Researcher: What surface of the target does this binder cover?

Modeller: It lies across several strands and neighbouring loops of a Vibrio coenzyme A pyrophosphatase, where aromatic, aliphatic and polar side chains mix. All structures and outcomes here are computed from a prediction of the interface, with nothing measured in a lab.

Researcher: The target sequence is: MIHKWVFYKSNSEANTLFELNKNNLIQKFQFQQPVKYHVESTKRVSALAQRPLRKASVLVGFIERPHGLSVVLTKRAKHLKHHPGQISFPGGKYEKSDPSILFTAVRETQEEVGIAPEHIEIFGQMPELTTVSHFSVTPVLAFINPNHSKSIDPNEVDEAFEMPVSYMLDKKQLHSYLFTVNKDHHRVFALPYKNHFIWGMTAQIIHAMQQHIMINN

The starting minibinder, 67 residues long, is: QFSEEVREMLKSIFREIAEHLFGLDPKEVAESFTEENYEEMARILREHFGVDIDEDELRSLLRELFR

Predicted complex (target, then binder):
């Protein structure tokens, strides 16, 4: 099975293999230009960023597997009133007892998925995203020890699952929809994966990662 | 034609979409959607949420639910 991702240029000379592993990923996020979100997906909320916002974070947790890197996602419990069955990275609201927004992502991951903090190694973050619900959400980038244990909280989460990073970063899998609301254009991204439909902020983060990590030739 | 369960599910889904994706009142979103937006939303609902609805049915229902 493919151990690393394979990417290539569209030219007549040669296919260029791009391998994404733990070290490459760290370099992409620590030593290159900042991640950017799609302007049409963030335009609607730019005015909201002028107000005091409640803070939240999510954990983009990478796990080394024999088939390559994977990421951890959750499926929201179906019995919940809001966003039933929605797919997201583990995460939640900042609490005053949290020493940082980075800790928030780790704490919420333990609460939702049961992954102990000692198995989580933060290596970076993406820029904050402002939501229409008045949250500033920080995607926290981390590695998760492959030997960790998971134990979901069924009151919040129906399922925790892993998605191959090679699938997540495959541009062919990401759908883009343009909605017109009050004469404004809103681009909404979606990523179908098995029986899951990933959209909203989660898909927006994925799109930004695709653009940041992959070089389009 | 749609059951009360389906109607409540659609109301909840569309309210979340309008408020969380667009930051707008559901009625405002429904009135602003283009024909193509209704077609696409109806397709998403059929394929990924299991709701057997077409774009004209969706338009009519949302206007009823969010009068």
């Amino acid at each position: 099975m493919i151990h690393k991702w394979v990417f290539y240029k569209s030219n007549s000379e040669a296919n260029t293999l791009f391998e994404l592993n733990k070290n490459n990923l760290i370099q992409k996020f620590q030593f290159q230009q900042p991640v950017k979100y799609h302007v049409e997906s963030t335009k609607r909320v730019s005015a909201l960023a002028q107000r005091p916002l409640r803070k939240a974070s999510v954990l983009v947790g990478f796990i080394e597997r024999p088939h390559g890197l994977s990421v951890v996602l959750t499926k929201r419990a179906k019995h919940l009133k809001h966003h039933p069955g929605q797919i997201s990275f583990p995460g939640g609201k900042y609490e005053k007892s949290d020493p940082s927004i980075l800790f928030t992502a780790v704490r919420e991951t333990q609460e939702e998925v049961g992954i102990a903090p000692e198995h989580i190694e933060i290596f970076g973050q993406m820029p904050e995203l402002t939501t229409v619900s008045h949250f500033s959400v920080t995607p926290v980038l981390a590695f998760i020890n492959p030997n960790h244990s998971k134990s979901i909280d069924p009151n919040e989460v129906d399922e925790a699952f892993e998605m191959p990073v090679s699938y997540m970063l495959d541009k062919k899998q990401l759908h883009s929809y343009l909605f017109t609301v009050n004469k404004d254009h809103h681009r909404v991204f979606a990523l179908p994966y098995k029986n899951h439909f990933i959209w909203g902020m989660t898909a927006q983060i994925i799109h930004a990662m695709q653009q940041h990590i992959m070089i389009n030739n | 034609q749609f059951s009360e369960e389906v109607r409540e599910m659609l109301k909840s889904i569309f309210r979340e979409i309008a408020e969380h994706l667009f930051g707008l009142d559901p009625k405002e979103v429904a009135e602003s959607f283009t024909e193509e937006n209704y077609e696409e939303m109806a397709r998403i609902l059929r394929e990924h949420f299991g709701v057997d609805i077409d774009e004209d049915e969706l338009r009519s229902l949302l206007r009823e639910l969010f009068r």

Binder Phe49, in helix 3, has no stable contact with the target. Does Phe49Val help or hurt?

Modeller: It is predicted to hurt. The mutant has no reliable placement on the target, so contacts offer no explanation. The large ring may support the binder's own fold.

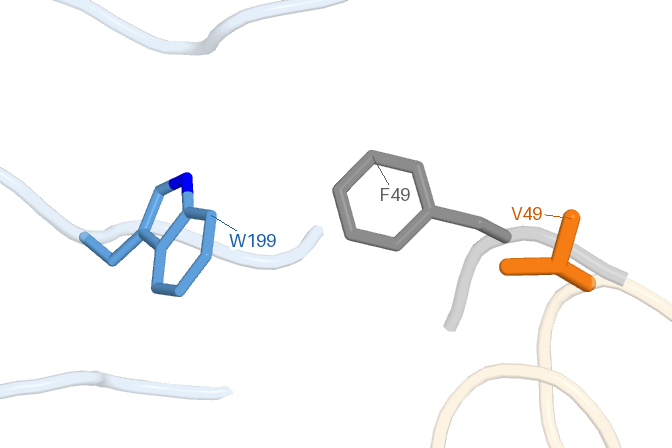
Phe49Val overlaid on the earlier pose near target Trp199, with the old side chain gray, the new one orange and the target blue. Dashes in these pictures mark polar contacts in a single prediction; the description keeps to bonds found in a majority of the models.

Researcher: Binder Glu28, in helix 2, hydrogen-bonds to target Asn182. Could Glu28Met strengthen binding?

Modeller: No, it likely reduces binding, and the modelled pose becomes uncertain. Methionine is a poor hydrogen-bond partner, so it probably gives up that polar link.

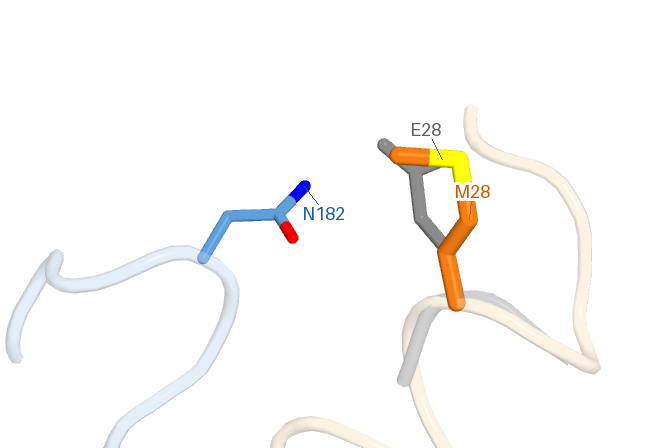
Glu28Met overlaid on the earlier pose, beside target Asn182.

Researcher: Binder Phe33, in a loop, rests against target Phe179. After Phe33Leu, does the binder hold more or less tightly?

Modeller: Less tightly, the prediction suggests, with no dependable pose. Leucine is still hydrophobic, so the ring's size or flat face may matter.

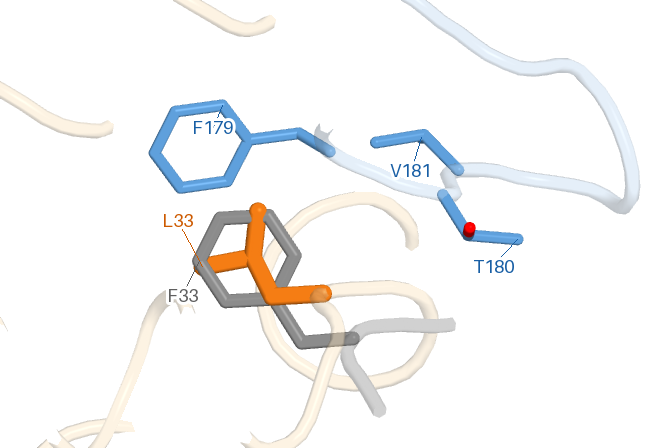
Phe33Leu overlaid on the earlier pose, with target Phe179, Thr180 and Val181.

Researcher: Binder His20 in helix 1 touches target His83, and binder Phe22 in a loop touches target Phe179, Val181 and His186. Binder Tyr38 in helix 3 has no regular partner. Does His20Ala + Phe22Gly + Tyr38Phe make a weaker binder?

Modeller: Yes, it is predicted to be weaker, and its placement is unclear. Removing two contacting rings and loosening the loop with glycine could explain that, but the three effects cannot be separated.

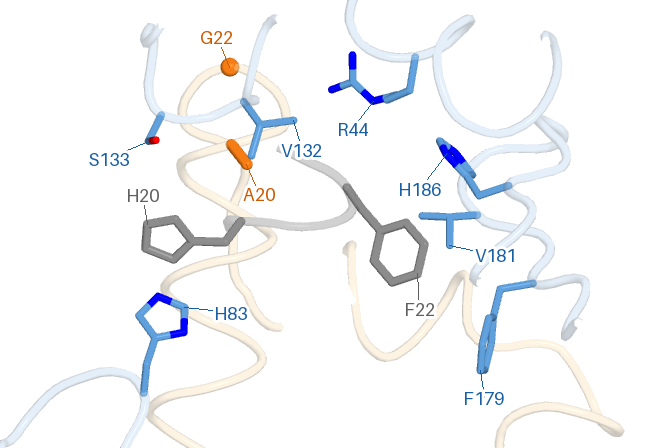
His20Ala and Phe22Gly overlaid on the earlier pose, with target His83, Phe179, Val181 and His186.

Researcher: Binder Glu19, in helix 1, only grazes target Val132. Is the binder improved by Glu19Asn?

Modeller: It appears not; predicted binding worsens. The asparagine brushes target His83 and Val132, and the pose shifts. Binder His20 trades target His83 for Val188 and Gly200, while binder Leu21 replaces Phe22 against target Phe179. The faint contacts at position 19 do not explain the loss.

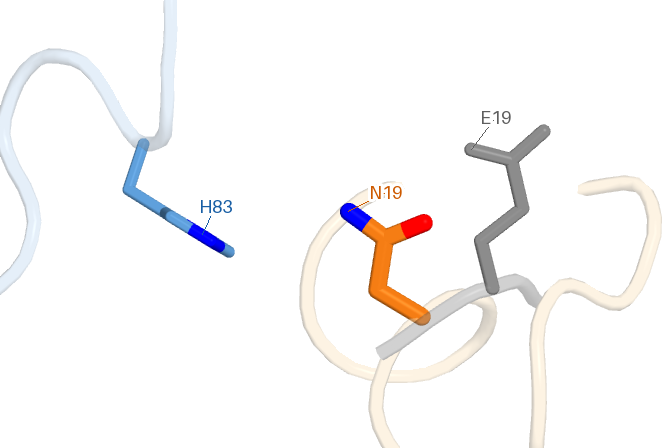
Glu19Asn near target His83.

Researcher: Returning to binder Phe33, against target Phe179, would Phe33Lys hurt how the binder sticks?

Modeller: Yes, it is predicted to hurt badly, and no trustworthy pose emerges. Lysine fares worse than leucine, plausibly because it both removes the ring and brings charge to a hydrophobic patch.

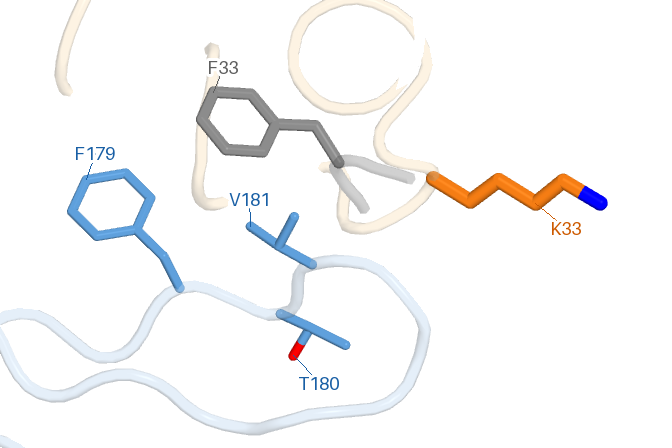
Phe33Lys overlaid on the earlier pose, with target Phe179, Thr180 and Val181.

Researcher: Binder Glu40, in helix 3, lies against target Tyr177. Does Glu40Lys help or hurt?

Modeller: It helps predicted binding, making this mutant the best design so far. The lysine hydrogen-bonds to the backbone of target Leu178 and leans on target Phe179. Its amine can donate to a backbone carbonyl, which glutamate cannot, and its long carbon chain probably suits the ring.

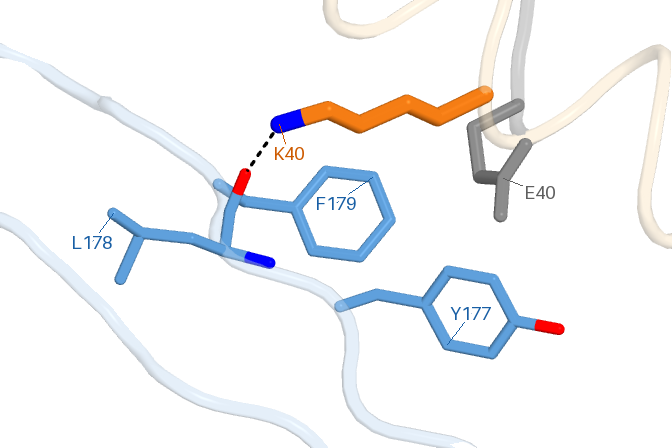
Glu40Lys with target Tyr177, Leu178 and Phe179.

Researcher: With Glu40Lys carried forward, binder Leu24, in a loop, touches target Val181. Could Leu24Ser boost binding?

Modeller: No, it is expected to reduce binding. Serine makes no lasting contact, and the binder moves. Its Met9 and Ile17 reach target Phe197 and Phe179, but helix 1 loses packing against target His83 and Trp199. Serine is probably too small and polar to cover the valine.

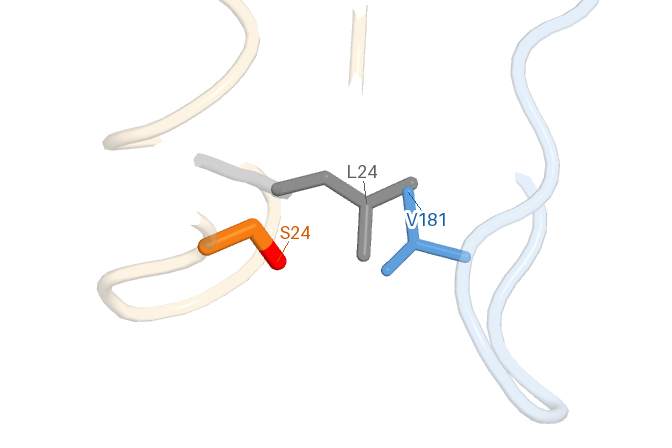
Leu24Ser near target Val181, with the old binder overlaid on the new pose.

Researcher: Binder Ile44, in helix 3, contacts target Tyr177 and Phe197. After Ile44Leu, is binding tighter or looser?

Modeller: Looser, as modelled. Leucine keeps target Phe197 but exchanges Tyr177 for His175 and Pro192. In the shifted pose, helix 1 gains packing against target Phe197 and Phe179 and loses it against His83 and Trp199. The two side chains are equal in size, so their branching may alter how the helices sit.

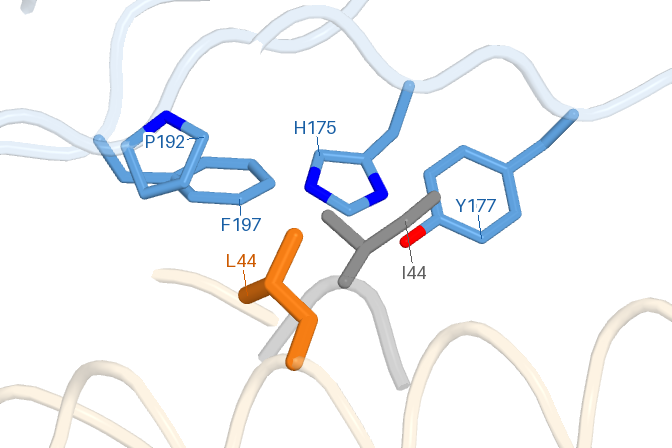
Ile44Leu with target His175, Tyr177, Pro192 and Phe197, the old binder overlaid on the new pose.

Researcher: Binder Glu16, in helix 1, hydrogen-bonds to target His83 and touches both it and target Trp199. Does Glu16Ser weaken the binder?

Modeller: No, predicted binding is about unchanged, and the substitution is not kept. Serine only skims target His83 and Gln86, while binder Met41 gains contact with target Phe179. The hydrogen bond may be worth little, or the new packing may offset its loss.

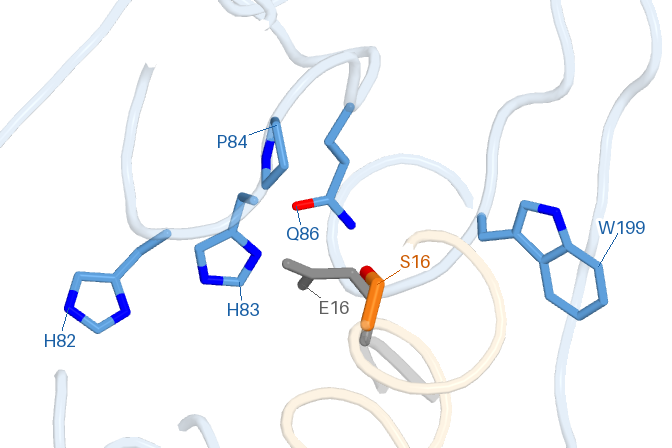
Glu16Ser with target His83, Gln86 and Trp199.

Researcher: Binder Ile17, also in helix 1, sits against target Trp199. Is the binder improved by Ile17Gln?

Modeller: It appears not; computed binding is far worse. Glutamine still meets the tryptophan, but the pose changes. Among several exchanged contacts, binder Phe33 leaves target Val181, and binder Asn37 moves from target Phe179 to Tyr177. Burying a polar amide in place of a hydrocarbon is probably costly.

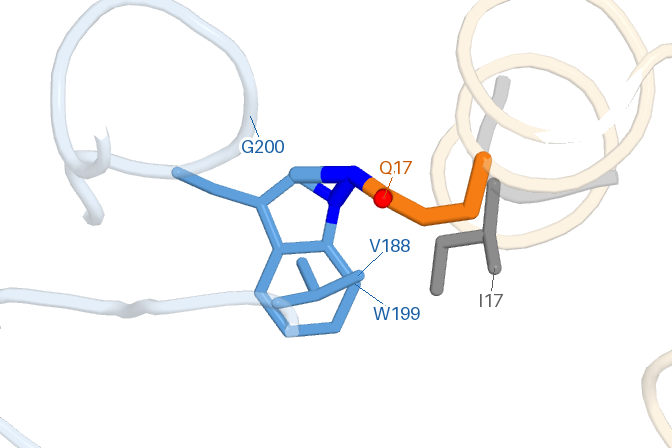
Ile17Gln with target Val188, Trp199 and Gly200.

Researcher: Binder Met9, in helix 1, has no consistent target contact. Would Met9Phe hurt binding?

Modeller: No, it is actually predicted to help, and it joins Glu40Lys in the best design so far. The new ring meets target Phe197 and Trp199, likely a good aromatic fit. The binder resettles, its Glu8, Ser12 and Ile13 reaching target Pro84, Trp199 and Val188 respectively. Binder Glu16 leaves target His83, and binder Ile17 leaves target Trp199.

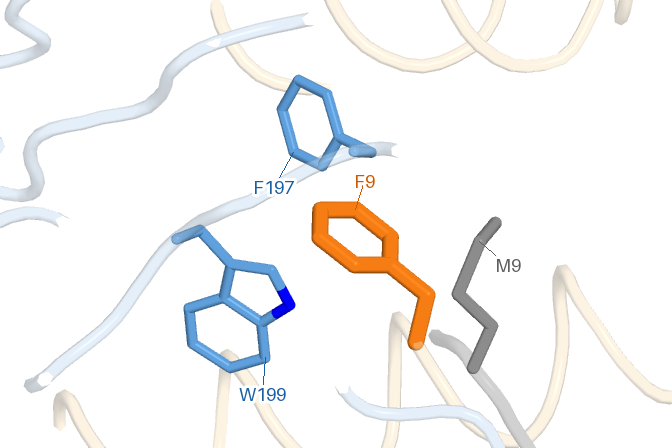
Met9Phe with target Phe197 and Trp199, the old binder overlaid on the new pose.

Researcher: In that design, binder Asn37 in helix 3 touches target Phe179 and hydrogen-bonds to the backbone of target Thr180. Does Asn37Asp help or hurt?

Modeller: It hurts predicted binding severely. Aspartate holds neither contact, and as the pose shifts, binder Phe22 gains target Val181 while binder Glu19 loses target Val132. The side chain's shape hardly changes, so the likely cause is the added charge or the lost hydrogen-bond donor.

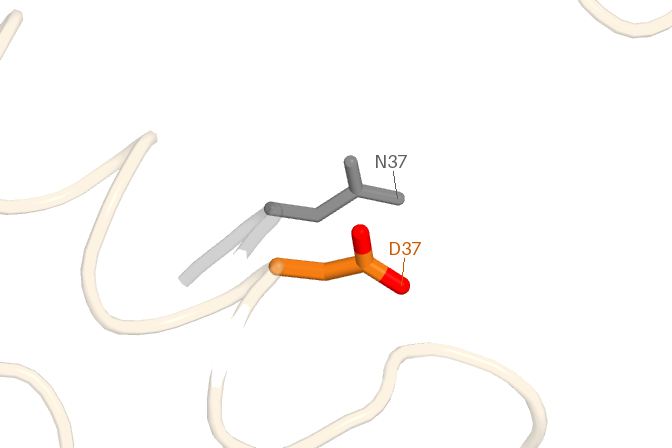
Asn37Asp, with the old binder overlaid on the new pose.

Researcher: Binder His20 now touches target Val45, Val132 and His186. Binder Leu21, in a loop, touches target Val181 and Asp184, and binder Met41, in helix 3, touches target Phe179. Could His20Ala + Leu21Phe + Met41Leu strengthen binding?

Modeller: No, binding is expected to fall. The alanine keeps target His186 and makes a backbone hydrogen bond to target Arg44. The phenylalanine adds target Arg44, His185 and His186 to its predecessor's partners, and the leucine stays on target Phe179. Binder Ile13 trades target Val188 for Phe179. These contacts do not clearly explain the decline, and no single substitution can be blamed.

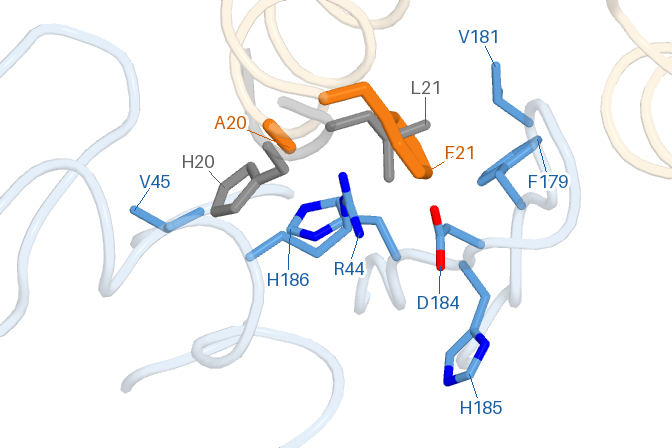
Leu21Phe and His20Ala with target Arg44, Val45, Val181, Asp184, His185 and His186.

Researcher: Binder Ile13, in helix 1, contacts target Val188 and Trp199. Binder Lys40 engages target Phe179 and the Leu178 backbone, and binder Ile44 touches target Tyr177 and Phe197. After Ile13Leu + Lys40Thr + Ile44Leu, does the binder hold more or less tightly?

Modeller: More tightly, by prediction, so this becomes the best design so far. Binder Leu13 spans target Phe179 and Trp199, binder Thr40 meets target Tyr177 and Phe179, and binder Leu44 rests on that tyrosine. Binder Glu47 and His48 also gain hydrogen bonds to it, so a better fit around the tyrosine may be the reason. The credit belongs to the combination: Ile44Leu hurts alone in an earlier design, suggesting its effect depends on its neighbours.

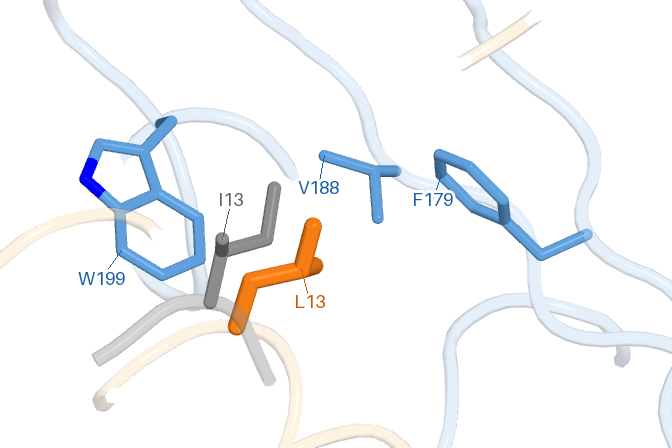
Ile13Leu with target Phe179, Val188 and Trp199.

Researcher: With those kept, binder Ser12 in helix 1 touches target Trp199. Binder His20 lies against target Lys43 and His186, hydrogen-bonding to the latter and to the backbone of target Thr42. Binder Asn37 still holds target Phe179 and Thr180. Would Ser12Asp + His20Ala + Asn37Asp hurt binding?

Modeller: Yes, it is predicted to hurt greatly. Binder Asp12 finds no stable partner, and binder Ala20 merely brushes target His83, Gln86 and Val132, although binder Asp37 keeps target Phe179 and a bond to the Thr180 backbone. Helix 1 regains its early contacts with target His83, while binder Phe9 loses both aromatic partners. Two new charges near rings, together with the missing histidine, may dislodge the helix, but their shares are unknown.

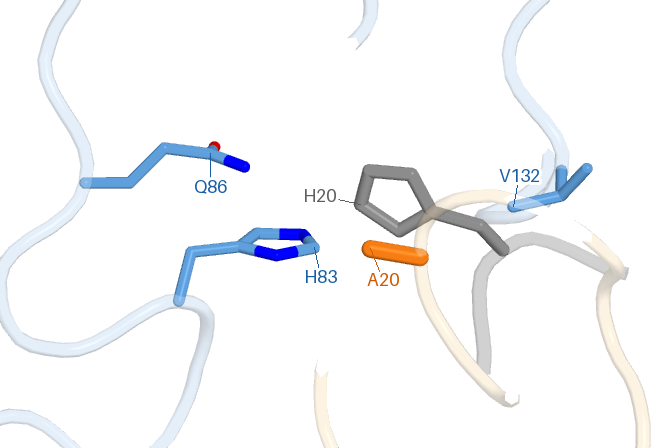
His20Ala with target His83, Gln86 and Val132, the old binder overlaid on the new pose.

Researcher: Which design is best overall?

Modeller: The one carrying Met9Phe + Ile13Leu + Glu40Thr + Ile44Leu relative to the start. Its predicted binding is far better than the starting design's, and its interface is modelled with confidence.

Its sequence is: QFSEEVREFLKSLFREIAEHLFGLDPKEVAESFTEENYETMARLLREHFGVDIDEDELRSLLRELFR

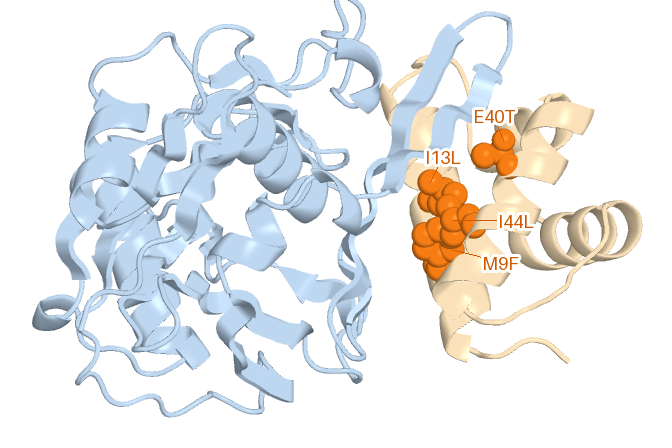
The whole final complex, with the target pale blue, the binder pale orange and side chains that differ from the start as orange spheres.

Researcher: What does this target want from a binder?

Modeller: The predictions favor hydrophobic cover for target Tyr177, Phe179, Phe197 and Trp199. On the binder, that means aromatic rings at 9 and 33 and aliphatic side chains at 13, 17 and 44. They also favor well-placed polar groups: a neutral amide at 37 for the backbone of target Thr180, and binder Glu47 and His48 around target Tyr177. At binder position 40, lysine beats glutamate, and threonine works alongside Leu13 and Leu44.

The predictions disfavor charge at binder positions 33 and 37, a polar amide at 17, leucine at 33 and serine at 24. Every mutant containing His20Ala fares worse, though none isolates it. Binder Glu19, Glu28 and Phe49 also seem worth keeping, since the one substitution at each lowers predicted binding, even where the original residue has little or no contact with the target.